# Interface edits in a minibinder against SdhE

The target is the FAD assembly factor SdhE from Caulobacterales.

Target sequence: MTIDHDSRLRRLRFRAWHRGFREADLILGPFADNHAQTLTPEQLDRLEALLENPDREIYAWIVGQEATPEAFETDVLAMIRTFRFEAHAVRPIGDGA

Starting minibinder sequence: SSDEEKARRTLNMYSRPFIRFIRRLLRRVEKDPDKKRYIGKLKLAIRTANVFIAQKLVSPELKKQLREVKEKLEKALEEAQ

In silico complex, binder last:
């Protein structure tokens, strides 16, 4: 079966929000809601591959708590980090974090 | 192709706010006497800058800016260590 683009985006947004790790959900969910529609099919492939990893690892790679495997040090991860930076740039709530 | 142009637009759209964030981070590091608290953020910023620089579709102008801020990040990291 072929999944059309809209169905792919809905599935991806659902997966990004329902991961069961609050800190990751609060980054990945809003990123997917705001930006997944701007991604190319190849960028969506990389995002989907990233989402197959455990939430704690994805979060640690986004915030720099652990080294990111080379396979996941991608343009999409850089975009997610930038998205998070923009949220903190408006409010320096994460002072020290 | 239209996919290539979309990827170029998206990458350039993210590169500019990333550069702005890095410049803000460097100003914070300059003002804070406790440089060691920024080592993790500086390393993460350098890794992320390298990813954007490696993207074929990021414009030469933005790559020049990314390399300039990366050099400053590397100097700040060296001073913090």
């Amino acid at each position: 079966m072929t999944i059309d683009h809209d169905s792919r985006l809905r599935r991806l947004r659902f997966r990004a929000w329902h991961r069961g790790f609050r800190e990751a959900d609060l980054i990945l969910g809003p990123f997917a809601d705001n930006h997944a529609q701007t991604l190319t099919p190849e960028q969506l492939d990389r995002l989907e591959a990233l989402l197959e990893n455990p939430d704690r690892e994805i979060y640690a790679w986004i915030v720099g708590q652990e080294a990111t495997p080379e396979a996941f040090e991608t343009d999409v991860l850089a975009m997610i980090r930038t998205f998070r930076f923009e949220a903190h740039a408006v409010r320096p709530i994460g002072d020290g974090a | 192709s239209s996919d290539e142009e979309k990827a170029r637009r998206t990458l350039n759209m993210y590169s500019r706010p990333f550069i702005r964030f890095i410049r803000r981070l460097l100003r914070r590091v300059e003002k804070d006497p406790d440089k060691k608290r920024y080592i993790g953020k500086l390393k993460l910023a350098i890794r992320t800058a390298n990813v954007f620089i490696a993207q074929k579709l990021v414009s030469p102008e933005l790559k020049k800016q990314l390399r300039e801020v990366k050099e400053k990040l590397e100097k700040a990291l060296e001073e913090a260590q």

All structures and outcomes here are computed, with each effect judged by comparing predicted complexes and none measured by experiment.

## Trial 1: R37K+F52M

Both edits lie in binder helix 2, where Arg37 has no steady partner and Phe52 rests against target Ala78. The pair comes out behind the starting design in the prediction and is dropped.

Binder Lys37 also lacks a partner, and Met52 still reaches target Ala78, but binder Lys6 loses its hold on target Leu39 and Thr40. A flexible chain may brace the interface less well than a ring, though neither edit is tested alone.

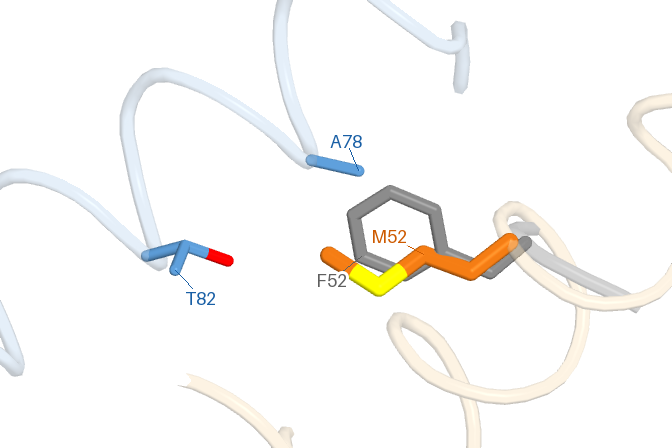
F52M, with the old side chain in gray, the new one in orange, and target Ala78 and Thr82 in blue. Dashes in these pictures mark polar contacts in a single prediction; the description keeps to bonds found in a majority of the models.

## Trial 2: L11A+L44Q

Binder Leu11, in helix 1, touches target Met79, while binder Leu44, in helix 2, sits among target Val63, Gly64, Arg81 and Phe85. Predicted binding is greatly reduced, so the starting design stays.

The variant cannot be placed reliably on the target. Shortening one leucine and making the other polar probably removes hydrophobic contact from both helices at once.

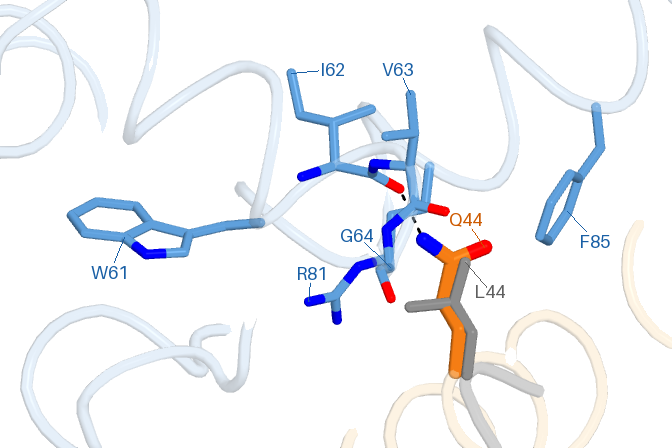
L44Q beside target Val63, Gly64, Arg81 and Phe85.

## Trial 3: R37M+L44I

The binder's unpartnered Arg37 becomes methionine, and Leu44, lodged against target Val63, Gly64, Arg81 and Phe85, becomes its isomer. Predicted affinity is lower, and neither edit is kept.

Binder Met37 finds no steady contact. Ile44 retains target Gly64 and Arg81 but loses Val63 and Phe85. Isoleucine is as hydrophobic as leucine but branches closer to the backbone, which suggests that shape matters at this site.

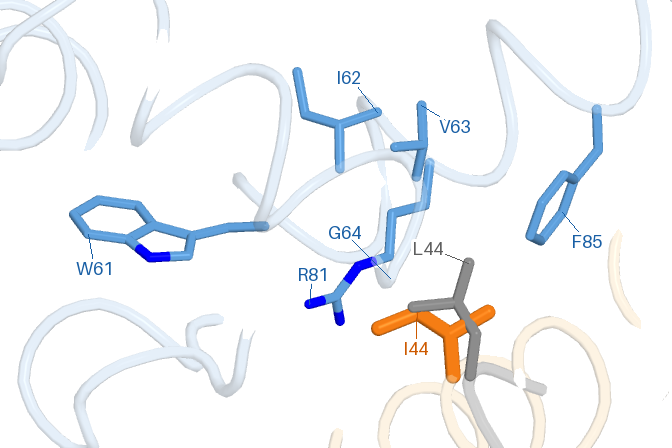
L44I with target Val63, Gly64, Arg81 and Phe85.

## Trial 4: Y14V+F21M

In binder helix 1, Tyr14 lies against target Phe31, His35, Met79 and Thr82 and hydrogen-bonds to His35, while Phe21 meets target Phe85. Replacing both rings is predicted to be severely damaging, and the starting design remains the running best.

No dependable binding arrangement emerges. The loss of two broad contact surfaces is a plausible cause, but their shares cannot be separated.

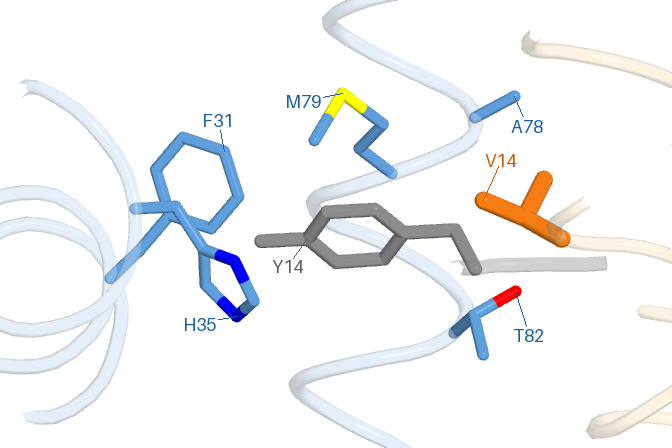
Y14V near target Phe31, His35, Met79 and Thr82.

## Trial 5: P17G+F18L

These neighbors lie in binder helix 1, with Pro17 against target Thr82 and Glu86, and Phe18 against target Phe85. The variant comes out ahead in the prediction and becomes the running best.

Binder Gly17 only grazes the proline's partners, and Leu18 keeps target Phe85. Elsewhere, binder Tyr14, Thr48 and Phe52 gain packing with target Phe83, Arg81 and Met79, respectively, while binder Lys6 and Val51 give up some contacts. Smaller side chains, or relief from a proline within a helix, may let the binder settle more closely against this target helix.

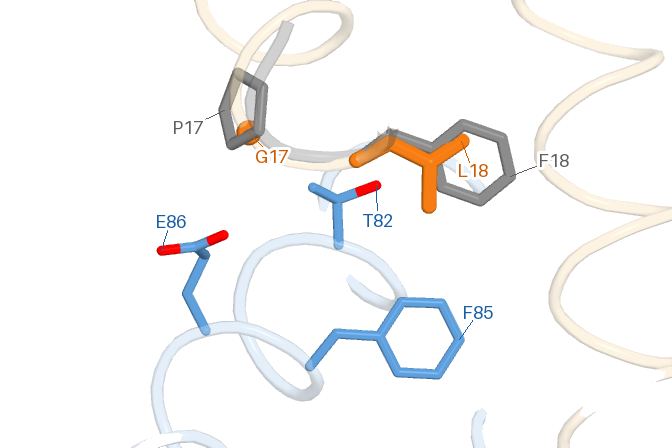
P17G+F18L alongside target Thr82, Phe85 and Glu86.

## Trial 6: L11N+L18F

Binder Leu11, which touches target Met79, becomes asparagine, and Leu18, on target Phe85, reverts to phenylalanine. This is computed to be highly unfavorable, and both leucines stay.

Binder Asn11 merely brushes target Gln43, Asp75 and Met79, and Phe18 has only faint contact with target Thr82 and Phe85. Binder Phe52 also loses target Met79. A polar amide is probably a poor cover for that methionine, although the restored ring may contribute.

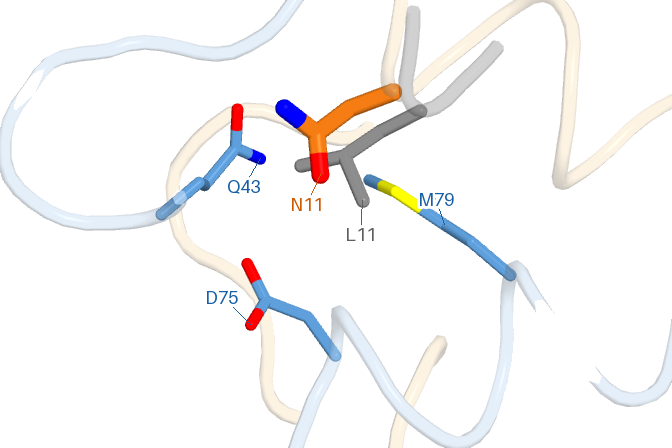
L11N facing target Gln43, Asp75 and Met79.

## Trial 7: L11S+L44D

Serine replaces binder Leu11 at target Met79, and aspartate replaces binder Leu44 at target Val63, Gly64, Arg81 and Phe85. Predicted affinity is far lower, and the pair is discarded.

The prediction does not settle on a trustworthy complex. Although target Arg81 offers an opposite charge, the cost of burying a carboxylate beside valine and phenylalanine may outweigh that attraction, and serine offers little nonpolar surface.

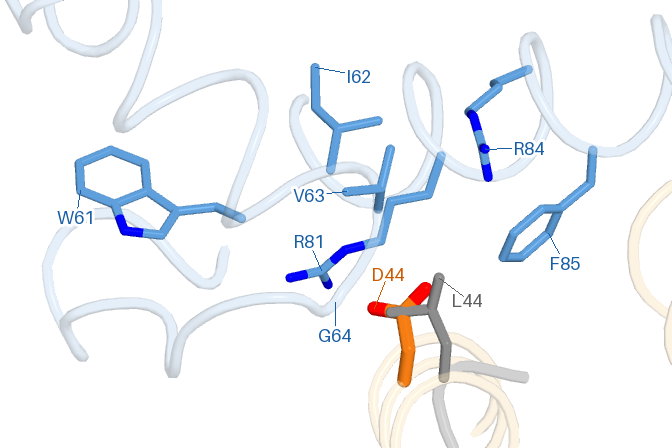
L44D amid target Val63, Arg81, Arg84 and Phe85.

## Trial 8: K6S+Y14M

In the running best, helix 1 residue Lys6 lies along target Thr38 and Leu39. Binder Tyr14 hydrogen-bonds to target His35 and also touches Met79, Thr82 and Phe83. The edited design falls far behind in the prediction and is not kept.

Binder Ser6 scarcely reaches target Thr38, Met14 loses target His35 while keeping the other partners, and the binder shifts position. Loosening adjacent attachments of helix 1 may allow that movement.

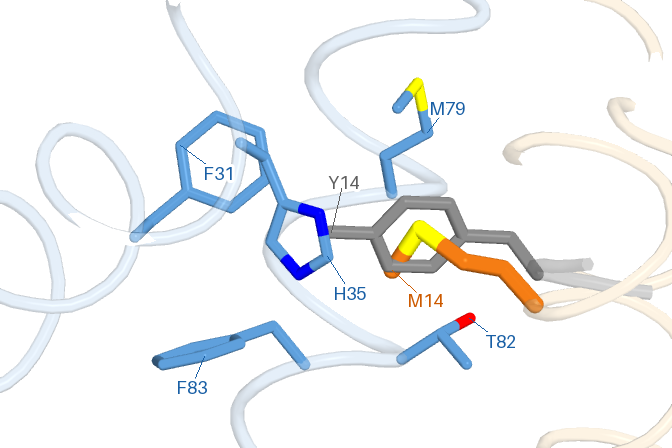
Y14M with target His35, Met79, Thr82 and Phe83.

## Trial 9: Y14L+F52L

Two binder rings become leucines: Tyr14, which contacts target His35, Met79, Thr82 and Phe83, and Phe52, which contacts target Ala78 and Met79. Predicted binding is sharply reduced, leaving the running best as it is.

Binder Leu14 keeps only target Met79 and Thr82, and Leu52 only target Ala78. Thinner packing from both helices around target Met79 is a likely reason, with neither edit singled out.

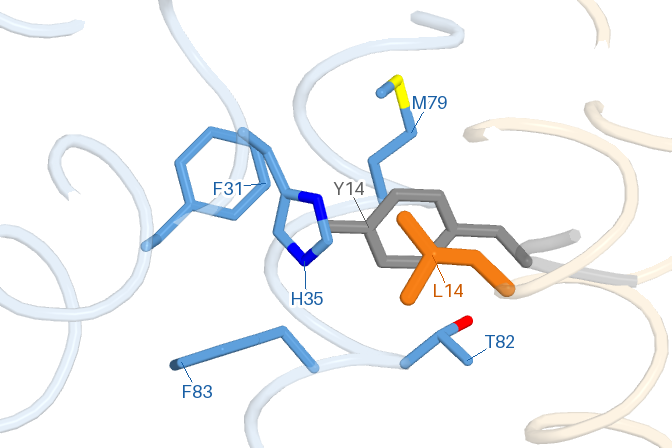
Y14L beside target His35, Met79, Thr82 and Phe83.

## Trial 10: K41L+L73M

Lys41, in binder helix 2, sits near the similarly charged target Arg84. Leu73, in binder helix 3, has no steady target contact. The pair is predicted to be advantageous and is carried forward with P17G+F18L.

Binder Leu41 lightly touches target Phe85, and Met73 remains without a partner. With so little new contact, relief of charge repulsion is the likelier explanation, though an effect of Met73 within the binder cannot be excluded.

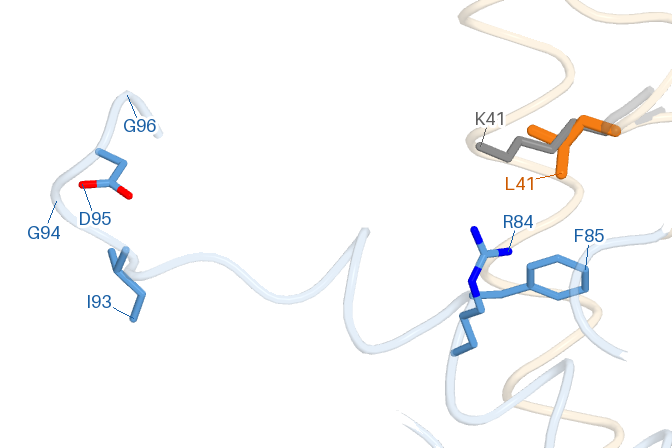
K41L near target Arg84, Phe85 and Ile93.

## Trial 11: L41R+L44R

Arginines replace binder Leu41, at the edge of target Phe85, and Leu44, which meets target Val63, Gly64, Arg81 and Phe85. The result is computed to be strongly unfavorable, so the leucines are retained.

No reliable placement is found. Both new positive charges would lie near target Arg81 and Arg84, so repulsion probably compounds the loss of hydrophobic fit.

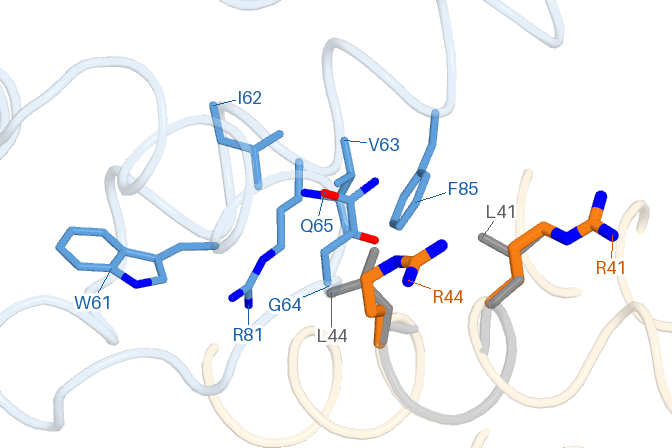
L41R+L44R laid onto the earlier design's pose, with target Val63, Gly64, Arg81 and Phe85.

## Trial 12: G17N+V51D

Binder Gly17 skims target Thr82 and Glu86, and Val51, in binder helix 2, rests on target Ala78. Predicted affinity is much lower, and the edits are dropped.

The modelled complex is too uncertain to read contacts from. Binder Asp51 would bring a negative charge to a small nonpolar contact near target Glu73 and Asp75, which may repel it. Added bulk at binder position 17 could also count.

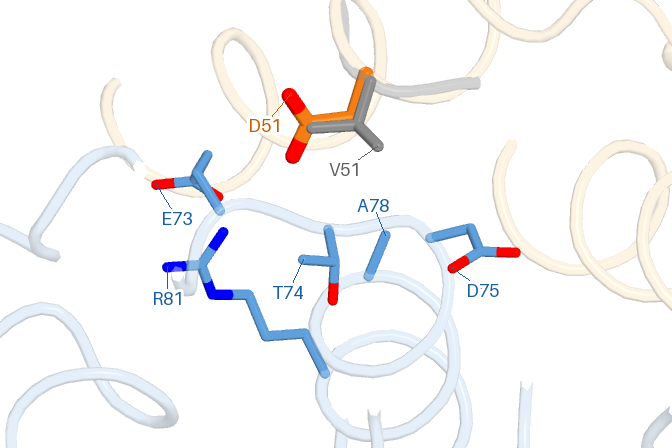
V51D superimposed on the earlier design's pose, with target Glu73, Asp75 and Ala78.

## Trial 13: K6S+Y14N

Binder Lys6 now touches target Thr38 and hydrogen-bonds to the backbone of target Gln37. Binder Tyr14 contacts target Phe31, His35, Met79, Thr82 and Phe83, with a hydrogen bond to His35. The pair is predicted to be tolerated, about level with the running best, which stays in place.

Binder Ser6 hydrogen-bonds to the backbone of target Thr38, while Asn14 touches only target Met79. These contacts do not explain why so much lost packing costs so little. The contrast with K6S+Y14M is also hard to assign, since that trial lacked K41L+L73M.

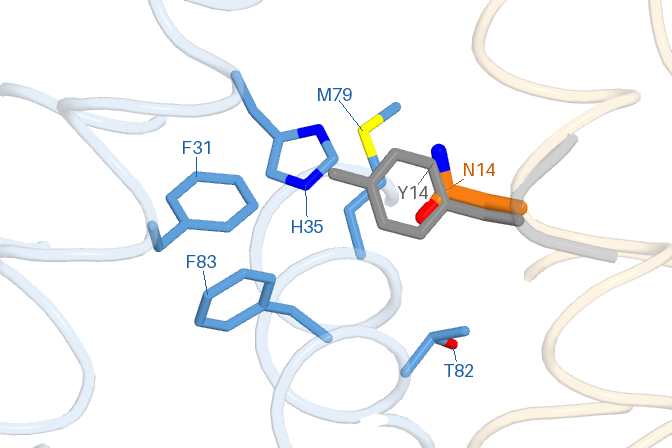
Y14N with target Phe31, His35, Met79 and Phe83.

## Trial 14: L11F+Y14F

Phenylalanine replaces both binder Leu11, on target Met79, and Tyr14, whose ring spans target Phe31, His35, Met79, Thr82 and Phe83. Predicted binding is essentially unchanged, and the pair is not adopted.

Binder Phe11 keeps target Met79 and adds Asp75. Binder Phe14 preserves the ring's packing without the hydrogen bond to target His35. That bond thus appears dispensable, unless the two edits offset each other.

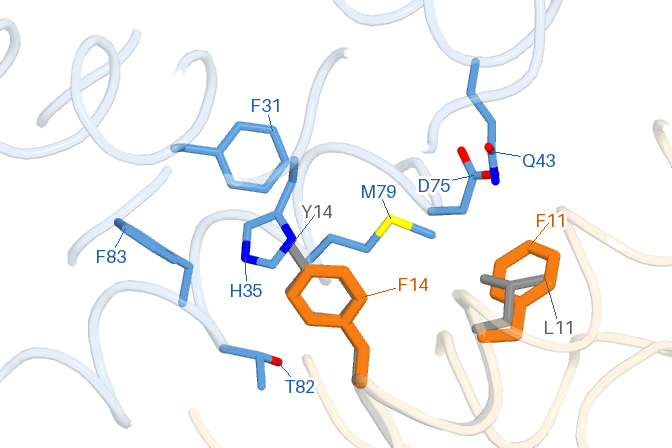
L11F+Y14F facing target Phe31, His35, Asp75 and Met79.

## Trial 15: A7E+L44G

Ala7, in binder helix 1, makes glancing contact with target Thr40 and Gln43, and binder Leu44 fills the space by target Val63, Gly64, Arg81 and Phe85. The variant comes out well behind in the prediction, by a large margin, and is set aside.

Its position on the target is unresolved. Glycine would leave the leucine's site empty and may destabilize helix 2, while the glutamate's part is unknown.

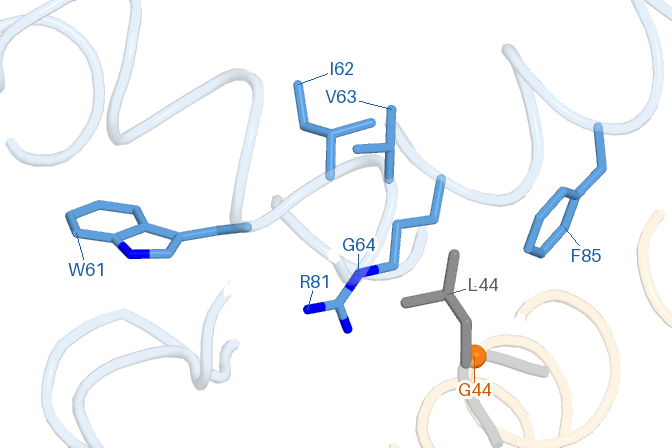
L44G beside target Val63, Gly64, Arg81 and Phe85.

## Trial 16: L18Y+L44W

Binder Leu18 and Leu44 both touch target Phe85, and the latter also meets target Val63, Gly64 and Arg81. Enlarging both into aromatics is predicted to be very damaging, so the running best stands.

The prediction yields no credible docking. Two bulky rings converging on target Phe85 may crowd a surface that leucines already fit.

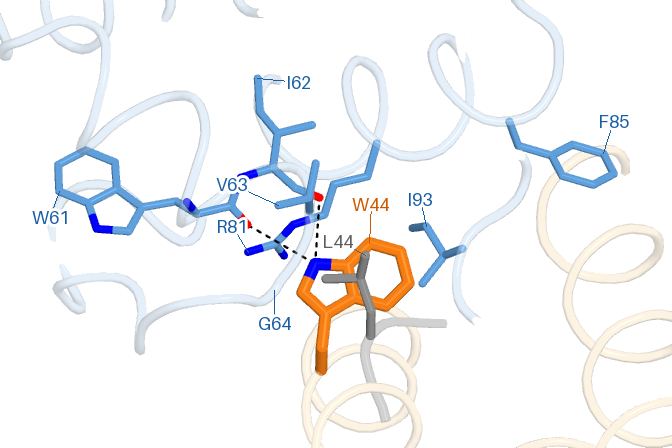
L44W among target Trp61, Val63, Arg81, Phe85 and Ile93.

## Trial 17: G17N+L44F

Binder Gly17, just within reach of target Thr82 and Glu86, gains an amide side chain. Binder Leu44, against target Val63, Gly64, Arg81 and Phe85, gains a ring. Predicted affinity is far lower, and neither edit is carried forward.

Yet contacts increase: binder Asn17 hydrogen-bonds to target Glu86, Phe44 adds target Ile62 to the leucine's partners, and binder Asp3 reaches target Thr40 and Pro41. They do not account for the outcome, though strain from fitting larger side chains might.

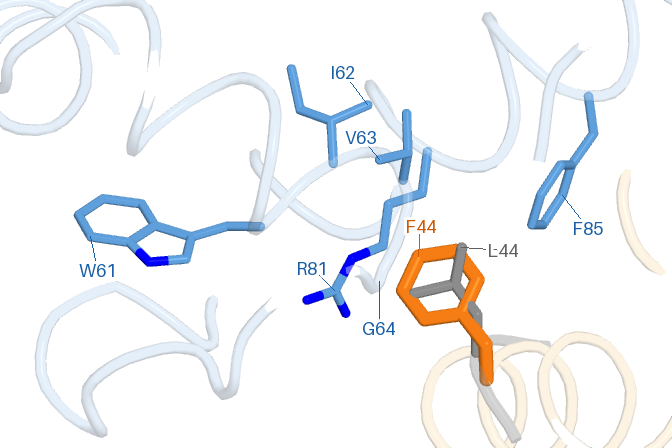
L44F with target Ile62, Val63, Gly64, Arg81 and Phe85.

## Trial 18: L11Y+Q55K

Binder Leu11 lies on target Met79, and Gln55, in a binder loop, grazes target Asp75. The combination is computed to be very unfavorable and is dropped.

Binder Tyr11 keeps target Met79 and hydrogen-bonds to Asp75, which binder Lys55 also touches, and the binder moves on the target. Engaging this aspartate may pull the wider interface out of register, even though the local chemistry looks complementary.

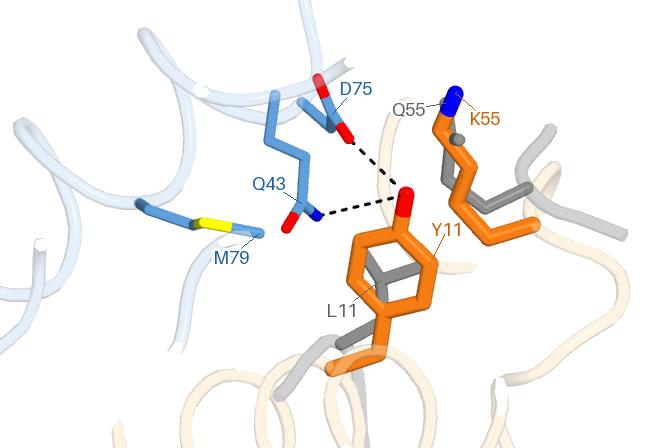
L11Y+Q55K near target Gln43, Asp75 and Met79.

## Trial 19: Y14F+R47N

Binder Tyr14 covers target Phe31, His35, Met79, Thr82 and Phe83 and hydrogen-bonds to His35. Arg47, in binder helix 2, forms a salt bridge with target Glu73 but also lies close to target Arg81. Predicted binding is improved, and both edits are kept.

Binder Phe14 retains the packing without the hydrogen bond, and Asn47 has no steady partner. Removing repulsion from target Arg81 may be worth more than the lost salt bridge. The level result of L11F+Y14F is consistent with that reading, but does not isolate R47N.

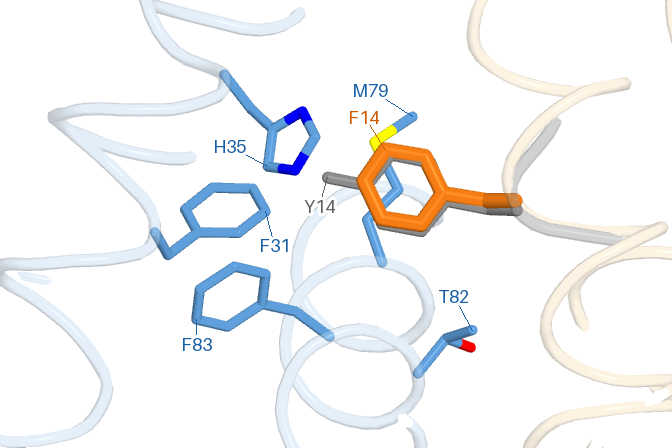
Y14F against target Phe31, His35, Met79, Thr82 and Phe83.

## Final design: Y14F+P17G+F18L+K41L+R47N+L73M

The overall best is the design from trial 19, which comes out far ahead of the starting design in the prediction and has a confidently modelled interface.

Final sequence: SSDEEKARRTLNMFSRGLIRFIRRLLRRVEKDPDKKRYIGLLKLAINTANVFIAQKLVSPELKKQLREVKEKMEKALEEAQ

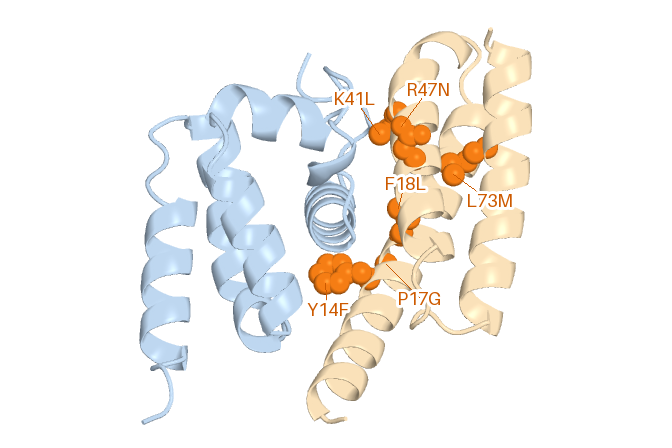
The whole final complex, with the target pale blue, the binder pale orange, and side chains that differ from the start as orange spheres.

## What SdhE wants from a binder

The predictions favor two helices presenting a closely fitted nonpolar face to target Ala78, Met79, Thr82 and Phe85. Because all edits come in pairs, preferences at single positions are inferences.

The most consistent preference is for leucine at binder position 44, against target Val63, Gly64, Arg81 and Phe85. Every variant replacing it falls behind, whether the substitute is smaller, larger, polar, charged or differently branched. Binder Leu18, Phe21 and Leu41 complete the cover of target Phe85.

At target Met79, the predictions favor a fully nonpolar side chain at binder position 11, either leucine or phenylalanine. Position 14 makes its broadest contact as phenylalanine or tyrosine. Variants with valine, leucine or methionine there fare poorly, but the tolerated asparagine variant shows that a ring is not always required. Binder Thr48, Val51 and Phe52 cover target Ala78, while binder Lys6 and Thr10 hydrogen-bond to the target backbone and Arg20 pairs with target Glu86. Glycine at binder position 17 is favored together with Leu18.

The predictions also favor uncharged side chains at binder positions 41 and 47, near target Arg84 and Arg81, even at the price of a salt bridge. They argue against charges within the nonpolar face, extra bulk at positions 17, 18 and 44, and new polar contacts that come with a shift of the whole binder.